Designing a minibinder for an Edaphobacter aggregans PH domain protein

A tryptophan sits on one of the target's helices, its broad ring offering both an oily surface and a hydrogen bond donor. The target is a Pleckstrin Homology (PH) domain-containing protein from Edaphobacter aggregans, and the binder is an 85-residue design with two helices. Every structure and outcome here is computed, so better and worse refer to predictions rather than measured affinities.

Target sequence: MRFYAQARLARISLPLLNLVACACQIQSTVRHPSTDHTLMAIFWGLITFLNAIAFWGTYWKVTPQGLLESRAMFLRRAIPYDIIQDVSPDDSPRGKQDNSRIRVSILLGKPLLVRPDEYERFVSALEQHLDPVLIHV

Starting binder: RRRRDDDDDDDDDEKREKREEKEDEEEEKLFIMWFNNFAAFLDNVLKLMKSKGGPSEAKLIASFDANSGQLGYISLYFAYIIAFN

That tryptophan is the target's W44, and the binder's second helix lies against it. Each mutant carries several swaps, always in the binder, and is compared with the template, the best design so far.

1. What does D24Y/E57Y do? D24, in the first helix, has no lasting contact, while E57, in the second, rests against target H32. Predicted affinity falls sharply. The mutant has no reliable pose, leaving it unclear which tyrosine is responsible.

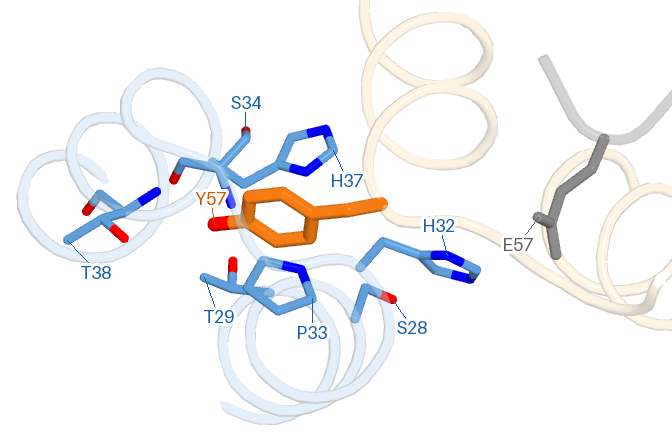
E57Y laid onto the template's pose near target H32 and H37, with the old side chain gray, the new one orange and target residues blue. Only one of the repeated predictions is pictured each time, with dashes for its possible hydrogen bonds; the text counts only contacts that most of the models share.

2. How does F64H/L71Q fare? In the second helix, F64 lies on target Q25 and S28, and L71 on target W44. The result is a steep fall in predicted affinity. No convincing complex emerges, perhaps because two oily packing surfaces become polar at once.

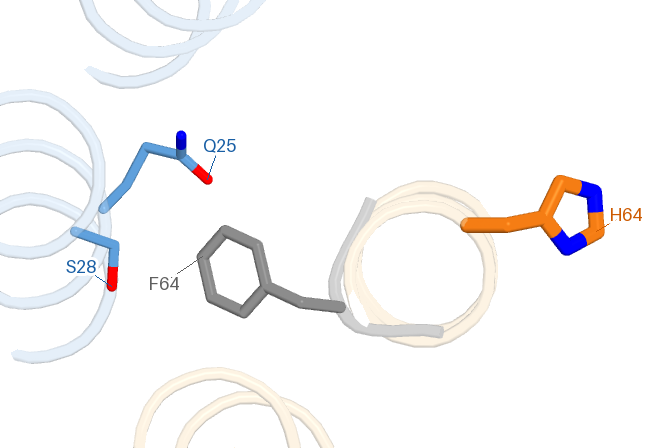
F64H laid onto the template's pose beside target Q25 and S28.

3. What about L71E/F84L? L71 covers target W44, and F84, at the end of the second helix, meets target L75. Predicted affinity falls a long way, and the pose becomes uncertain. Burying a charge against tryptophan is probably costly, though the smaller residue at 84 could also contribute.

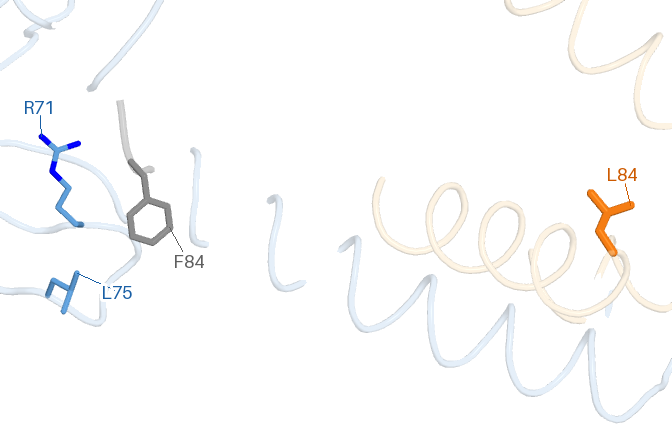
F84L laid onto the template's pose near target R71 and L75.

4. What happens with G72S/A79I? Both sit in the second helix, G72 grazing target W44 and I47, and A79 grazing target L50, N51 and A54. Predicted affinity falls heavily. S72 now meets target F43 and W44, and I79 meets target I47, L50 and N51, but the binder shifts and its A83 loses hold of target A54 and R71. The added bulk may prop the helices apart.

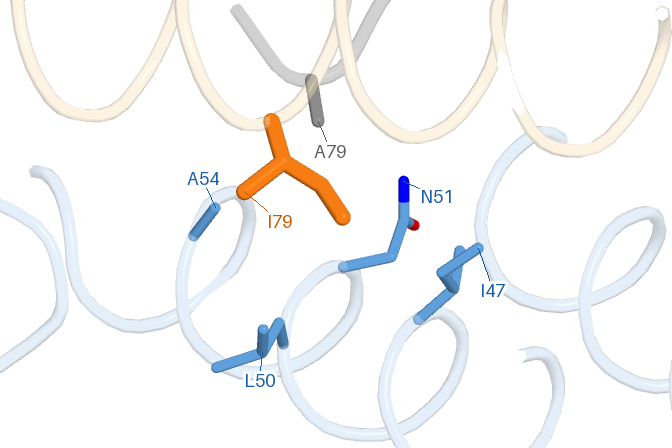
A79I among target I47, L50, N51 and A54.

5. Where does R16F/E57R/F78L/A79L lead? R16 has no regular partner, E57 touches target H32, F78 touches target L14, and A79 skims the patch around target N51. Predicted affinity falls. L78 keeps its contact and L79 presses on target L50, N51 and A54, while binder D24 and E27 reach target R94. However, binder A83 again comes loose and R57 sits near the positive target R31, suggesting both crowding and repulsion.

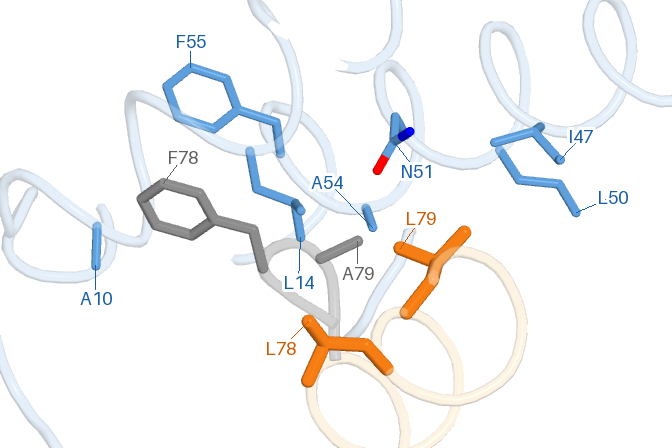
A79L and F78L near target L14, L50, N51 and A54.

6. What comes of F64Y/S75A? F64 rests on target Q25 and S28, and S75, further along the helix, hydrogen bonds to target N18. Down goes predicted affinity, by a wide margin. Alanine cannot make that bond, but without a dependable pose the cause remains open.

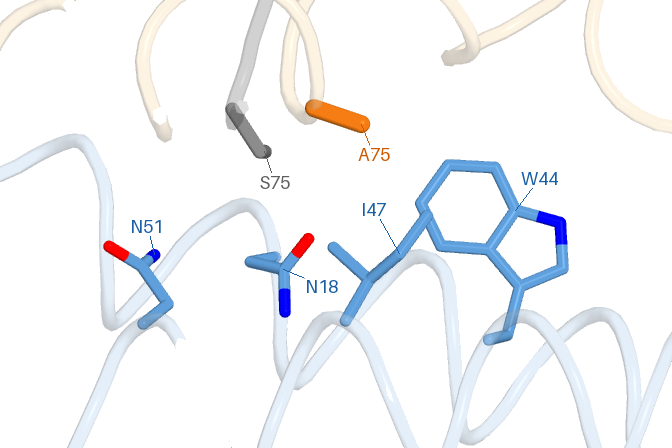
S75A near target N18, W44, I47 and N51.

7. How about D13V/R16K/L48N/I82L? In the first helix, D13 and R16 are unengaged and L48 brushes target R31 and H32. In the second, I82 sits on target F55. Predicted affinity falls steeply. The binder finds no clear placement, so there are no contacts to explain why.

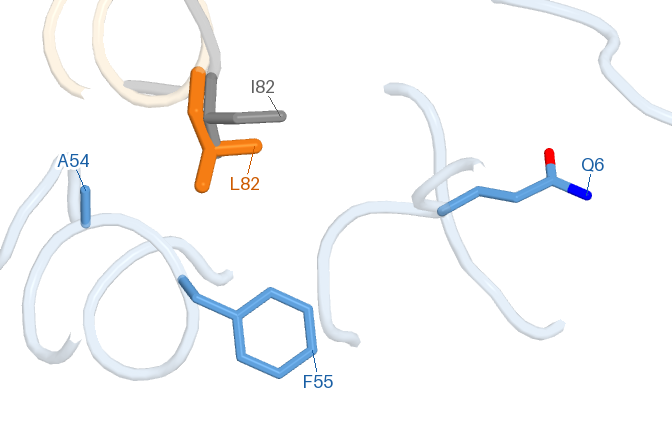
I82L beside target Q6, A54 and F55.

8. What is the effect of F64L/A79S? F64 covers target Q25 and S28, while A79 lightly touches target L50, N51 and A54. Predicted affinity holds about level, and the template stays. L64 only just reaches target S28, but S79 hydrogen bonds to target N51. That bond may offset the lost packing, and serine seems small enough for a spot where larger residues fared poorly.

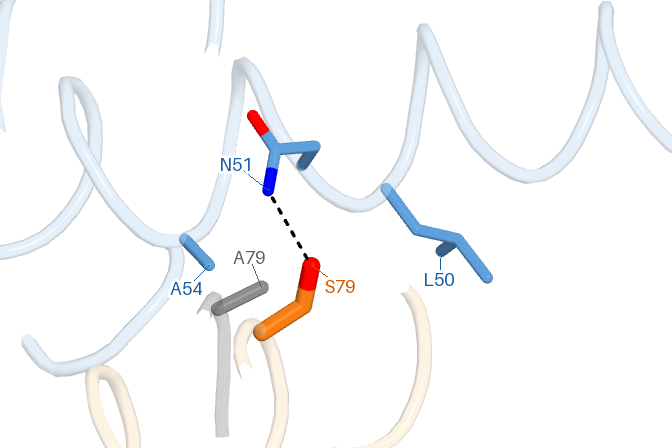
A79S beside target L50, N51 and A54.

9. What does E57V/F84V bring? Near opposite ends of the second helix, E57 contacts target H32 and F84 contacts target L75. A large fall in predicted affinity follows, with no trustworthy pose. Valine is short and a poor helix former, which could matter at either position.

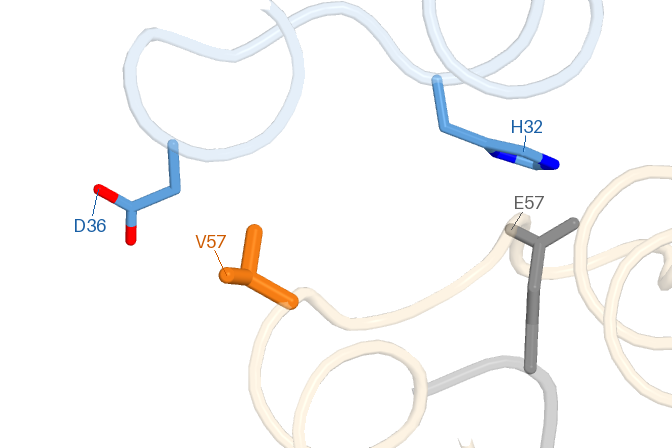
E57V laid onto the template's pose near target H32 and D36.

10. How does E23M/F38L/F41V/F78A turn out? E23 has no steady partner, while F38 lies on target L17, F41 on target A21 and C24, and F78 on target L14. Predicted affinity falls drastically. The complex is poorly defined, plausibly because three rings that cover one target helix vanish together.

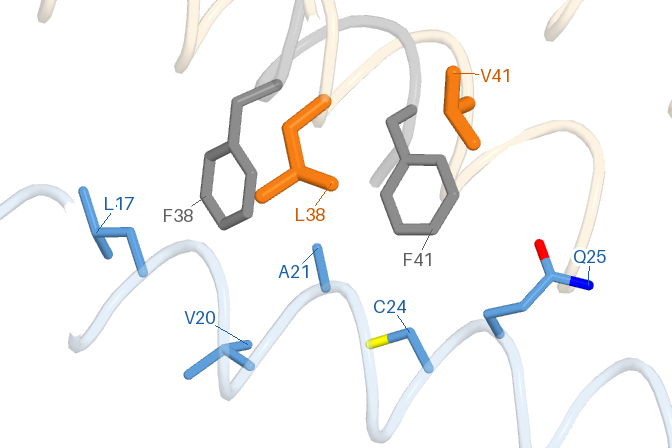
F38L and F41V laid onto the template's pose along target L17, A21 and C24.

11. And E23F/F38V/S75D/A83W? E23 is free, F38 touches target L17, and S75 bonds to target N18. A83 nestles against target A54, its backbone bonded to target R71. Predicted affinity falls far below the template's. With no credible pose, a buried aspartate, an oversized tryptophan and the missing ring at 38 all remain suspects.

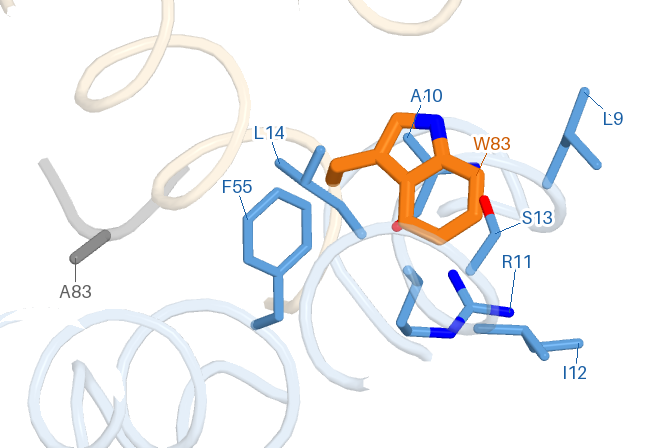
A83W laid onto the template's pose near target A10, R11, L14 and F55.

12. What follows from E27L/M49A? Both are in the first helix, where E27 makes no consistent contact and M49 grazes target R31. Predicted affinity falls. Neither new residue engages the target, yet the pose moves, pulling binder W34 off target L14 and L17, and binder F38 off target L17. Binder D13 pairs with target R103, but binder R16 lands near the like charges of target R101 and R103. The lost packing probably hurts, although the shift itself is unexplained.

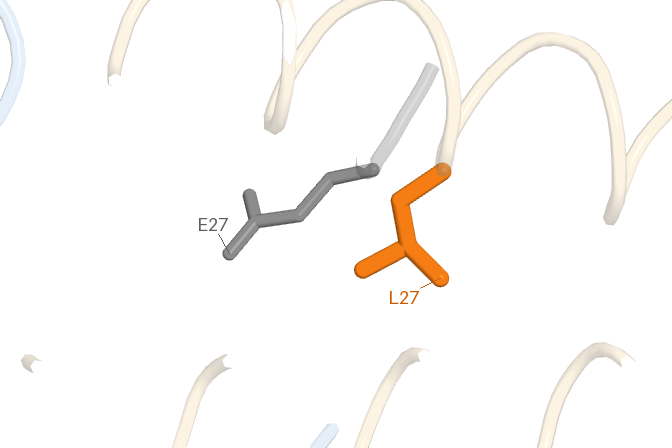
E27L with the old binder laid onto the new pose and no target residue close enough to draw.

13. What does E17S/D65L change? E17, in the first helix, has no steady contact, and D65, in the second, hydrogen bonds to target H37. Predicted affinity rises, and this mutant becomes the template. L65 lies against target H37 and M40, and binder S68 also reaches that methionine. An oily side chain seems to suit this spot better than a charge, though S17, still without a partner, may help indirectly.

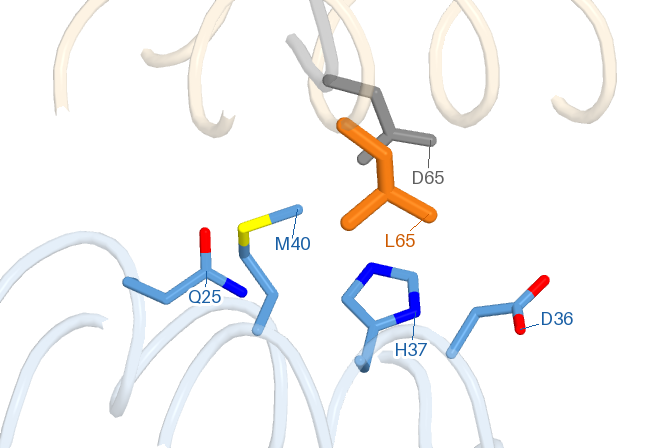
D65L beside target H37 and M40.

14. What about D12L/E20Q/E21D/E27A? All four are acidic residues of the first helix with no lasting target contact. Predicted affinity rises, so these swaps join E17S/D65L in the template. D21 forms a salt bridge with target R101 and hydrogen bonds to target S92 and the backbone of target R94. Q20 leans on target R101, and binder D13 pairs with target R103, although binder R16 nears the positive target K110. L12 and A27 remain unengaged. The short aspartate appears to fit this basic patch, but no swap is tested alone.

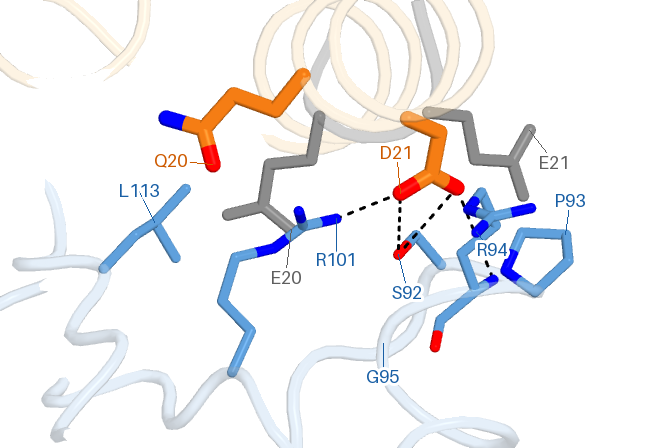
E21D and E20Q near target S92, R94 and R101, with the old binder laid onto the new pose.

15. How does V45A/S75A do? V45, in the first helix, touches target C24, while S75 bonds to target N18 and, through its backbone, to target N51. Predicted affinity is essentially unchanged, and neither swap is kept. Only the backbone bond survives at these positions, but binder L48 and E57 gain contacts with target H32, perhaps compensating. The serine's hydroxyl looks dispensable in this template.

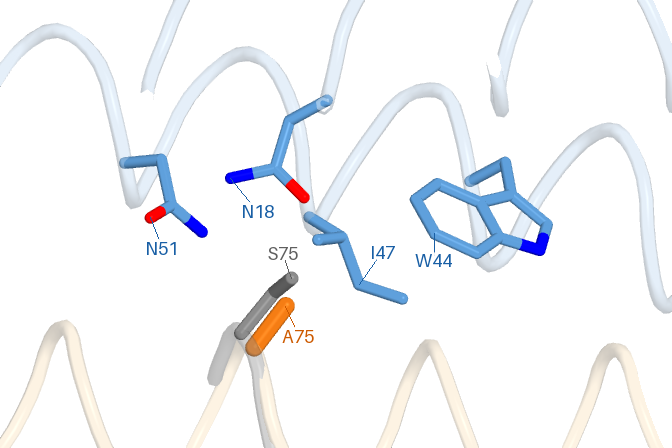
S75A among target N18, W44, I47 and N51.

16. What happens with F64Y/I82Y? F64 lies on target Q25 and S28. I82 now touches target Q6, A54, F55 and T58, with a backbone bond to target R71. Predicted affinity barely moves, so the template stands. Y64 adds a hydrogen bond to target Q25, and Y82 bonds to the backbone of target A5 while staying on target F55 and T58. Lost backbone bonds to target N51 and R71 may cancel those gains.

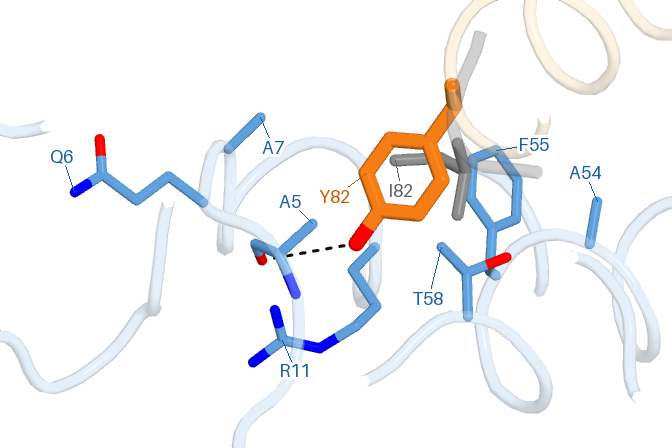
I82Y near target A5, Q6, F55 and T58.

17. Where does F41V/F64L leave things? F41 spans target A21 and C24, and F64 spans target Q25 and S28. Predicted affinity falls. V41 reaches only target C24, and L64 hardly meets its old partners. F64L was tolerated alongside A79S, so either the smaller residue at 41 is costly or the leucine needs compensation.

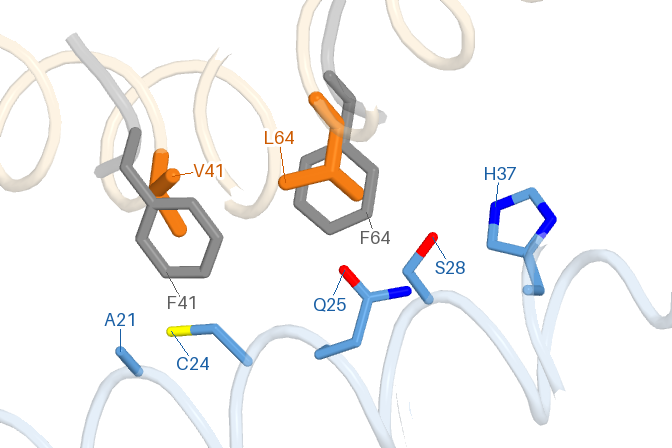
F64L and F41V near target A21, C24, Q25 and S28.

18. What does F78Y/I82Y do? In this template F78 has no steady contact, while I82, one turn along, sits among target Q6, A54, F55 and T58. Predicted affinity rises, and both swaps are kept. Y78 settles against target A10, L14 and F55. Y82 hydrogen bonds to target R11 and the backbone of target A5, and lies on target A54, F55 and T58. Since I82Y brought no gain alongside F64Y, Y78 or the pairing of these tyrosines probably makes the difference.

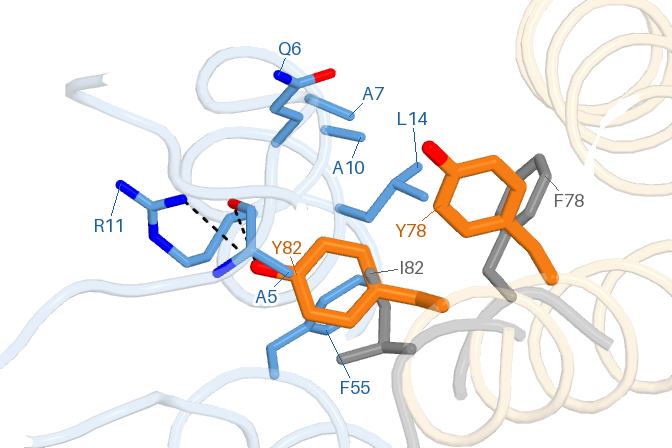
I82Y and F78Y among target A5, A10, R11, L14 and F55.

The best design overall carries D12L/E17S/E20Q/E21D/E27A/D65L/F78Y/I82Y. Its modelled interface is confident, and its predicted affinity is far above that of the starting binder.

Final binder: RRRRDDDDDDDLDEKRSKRQDKEDEEAEKLFIMWFNNFAAFLDNVLKLMKSKGGPSEAKLIASFLANSGQLGYISLYYAYIYAFN

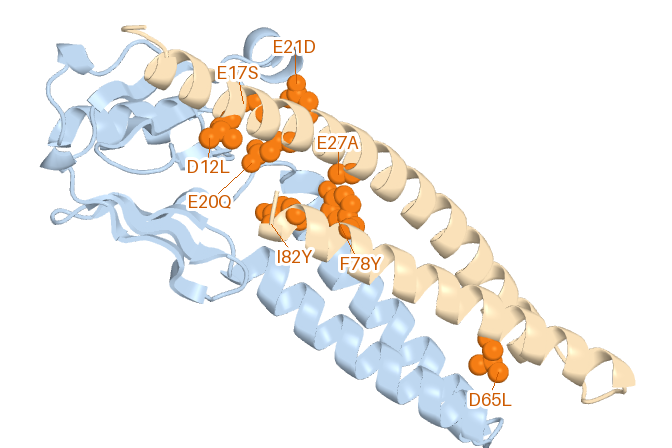
The final complex, with the target pale blue, the binder pale orange and side chains that differ from the start as orange spheres.

So what does this target want? The predictions favor a broad oily face. Binder F31, W34, F35, F38 and F41 cover the target stretch from L9 to C24, binder L65 covers target M40, and binder L71 covers target W44. Beside that tryptophan, the small polar S68 of the binder bonds to both it and target Q25. Tyrosines at binder 78 and 82 suit the area around target F55, offering rings for packing and, at 82, a hydroxyl for hydrogen bonding.

The target's basic patch favors acidic partners, with binder D21, D24 and E28 forming salt bridges among target R94, R101 and R115. Binder positions 45, 64 and 75 tolerate change in some combinations but are not reliably free.

Because the swaps came in groups, the cautions are inferences. The predictions argue against bulk at binder 72 and 79, polar or charged residues at 71, a positive charge at 57 near target R31, and shrinking several aromatic side chains at once.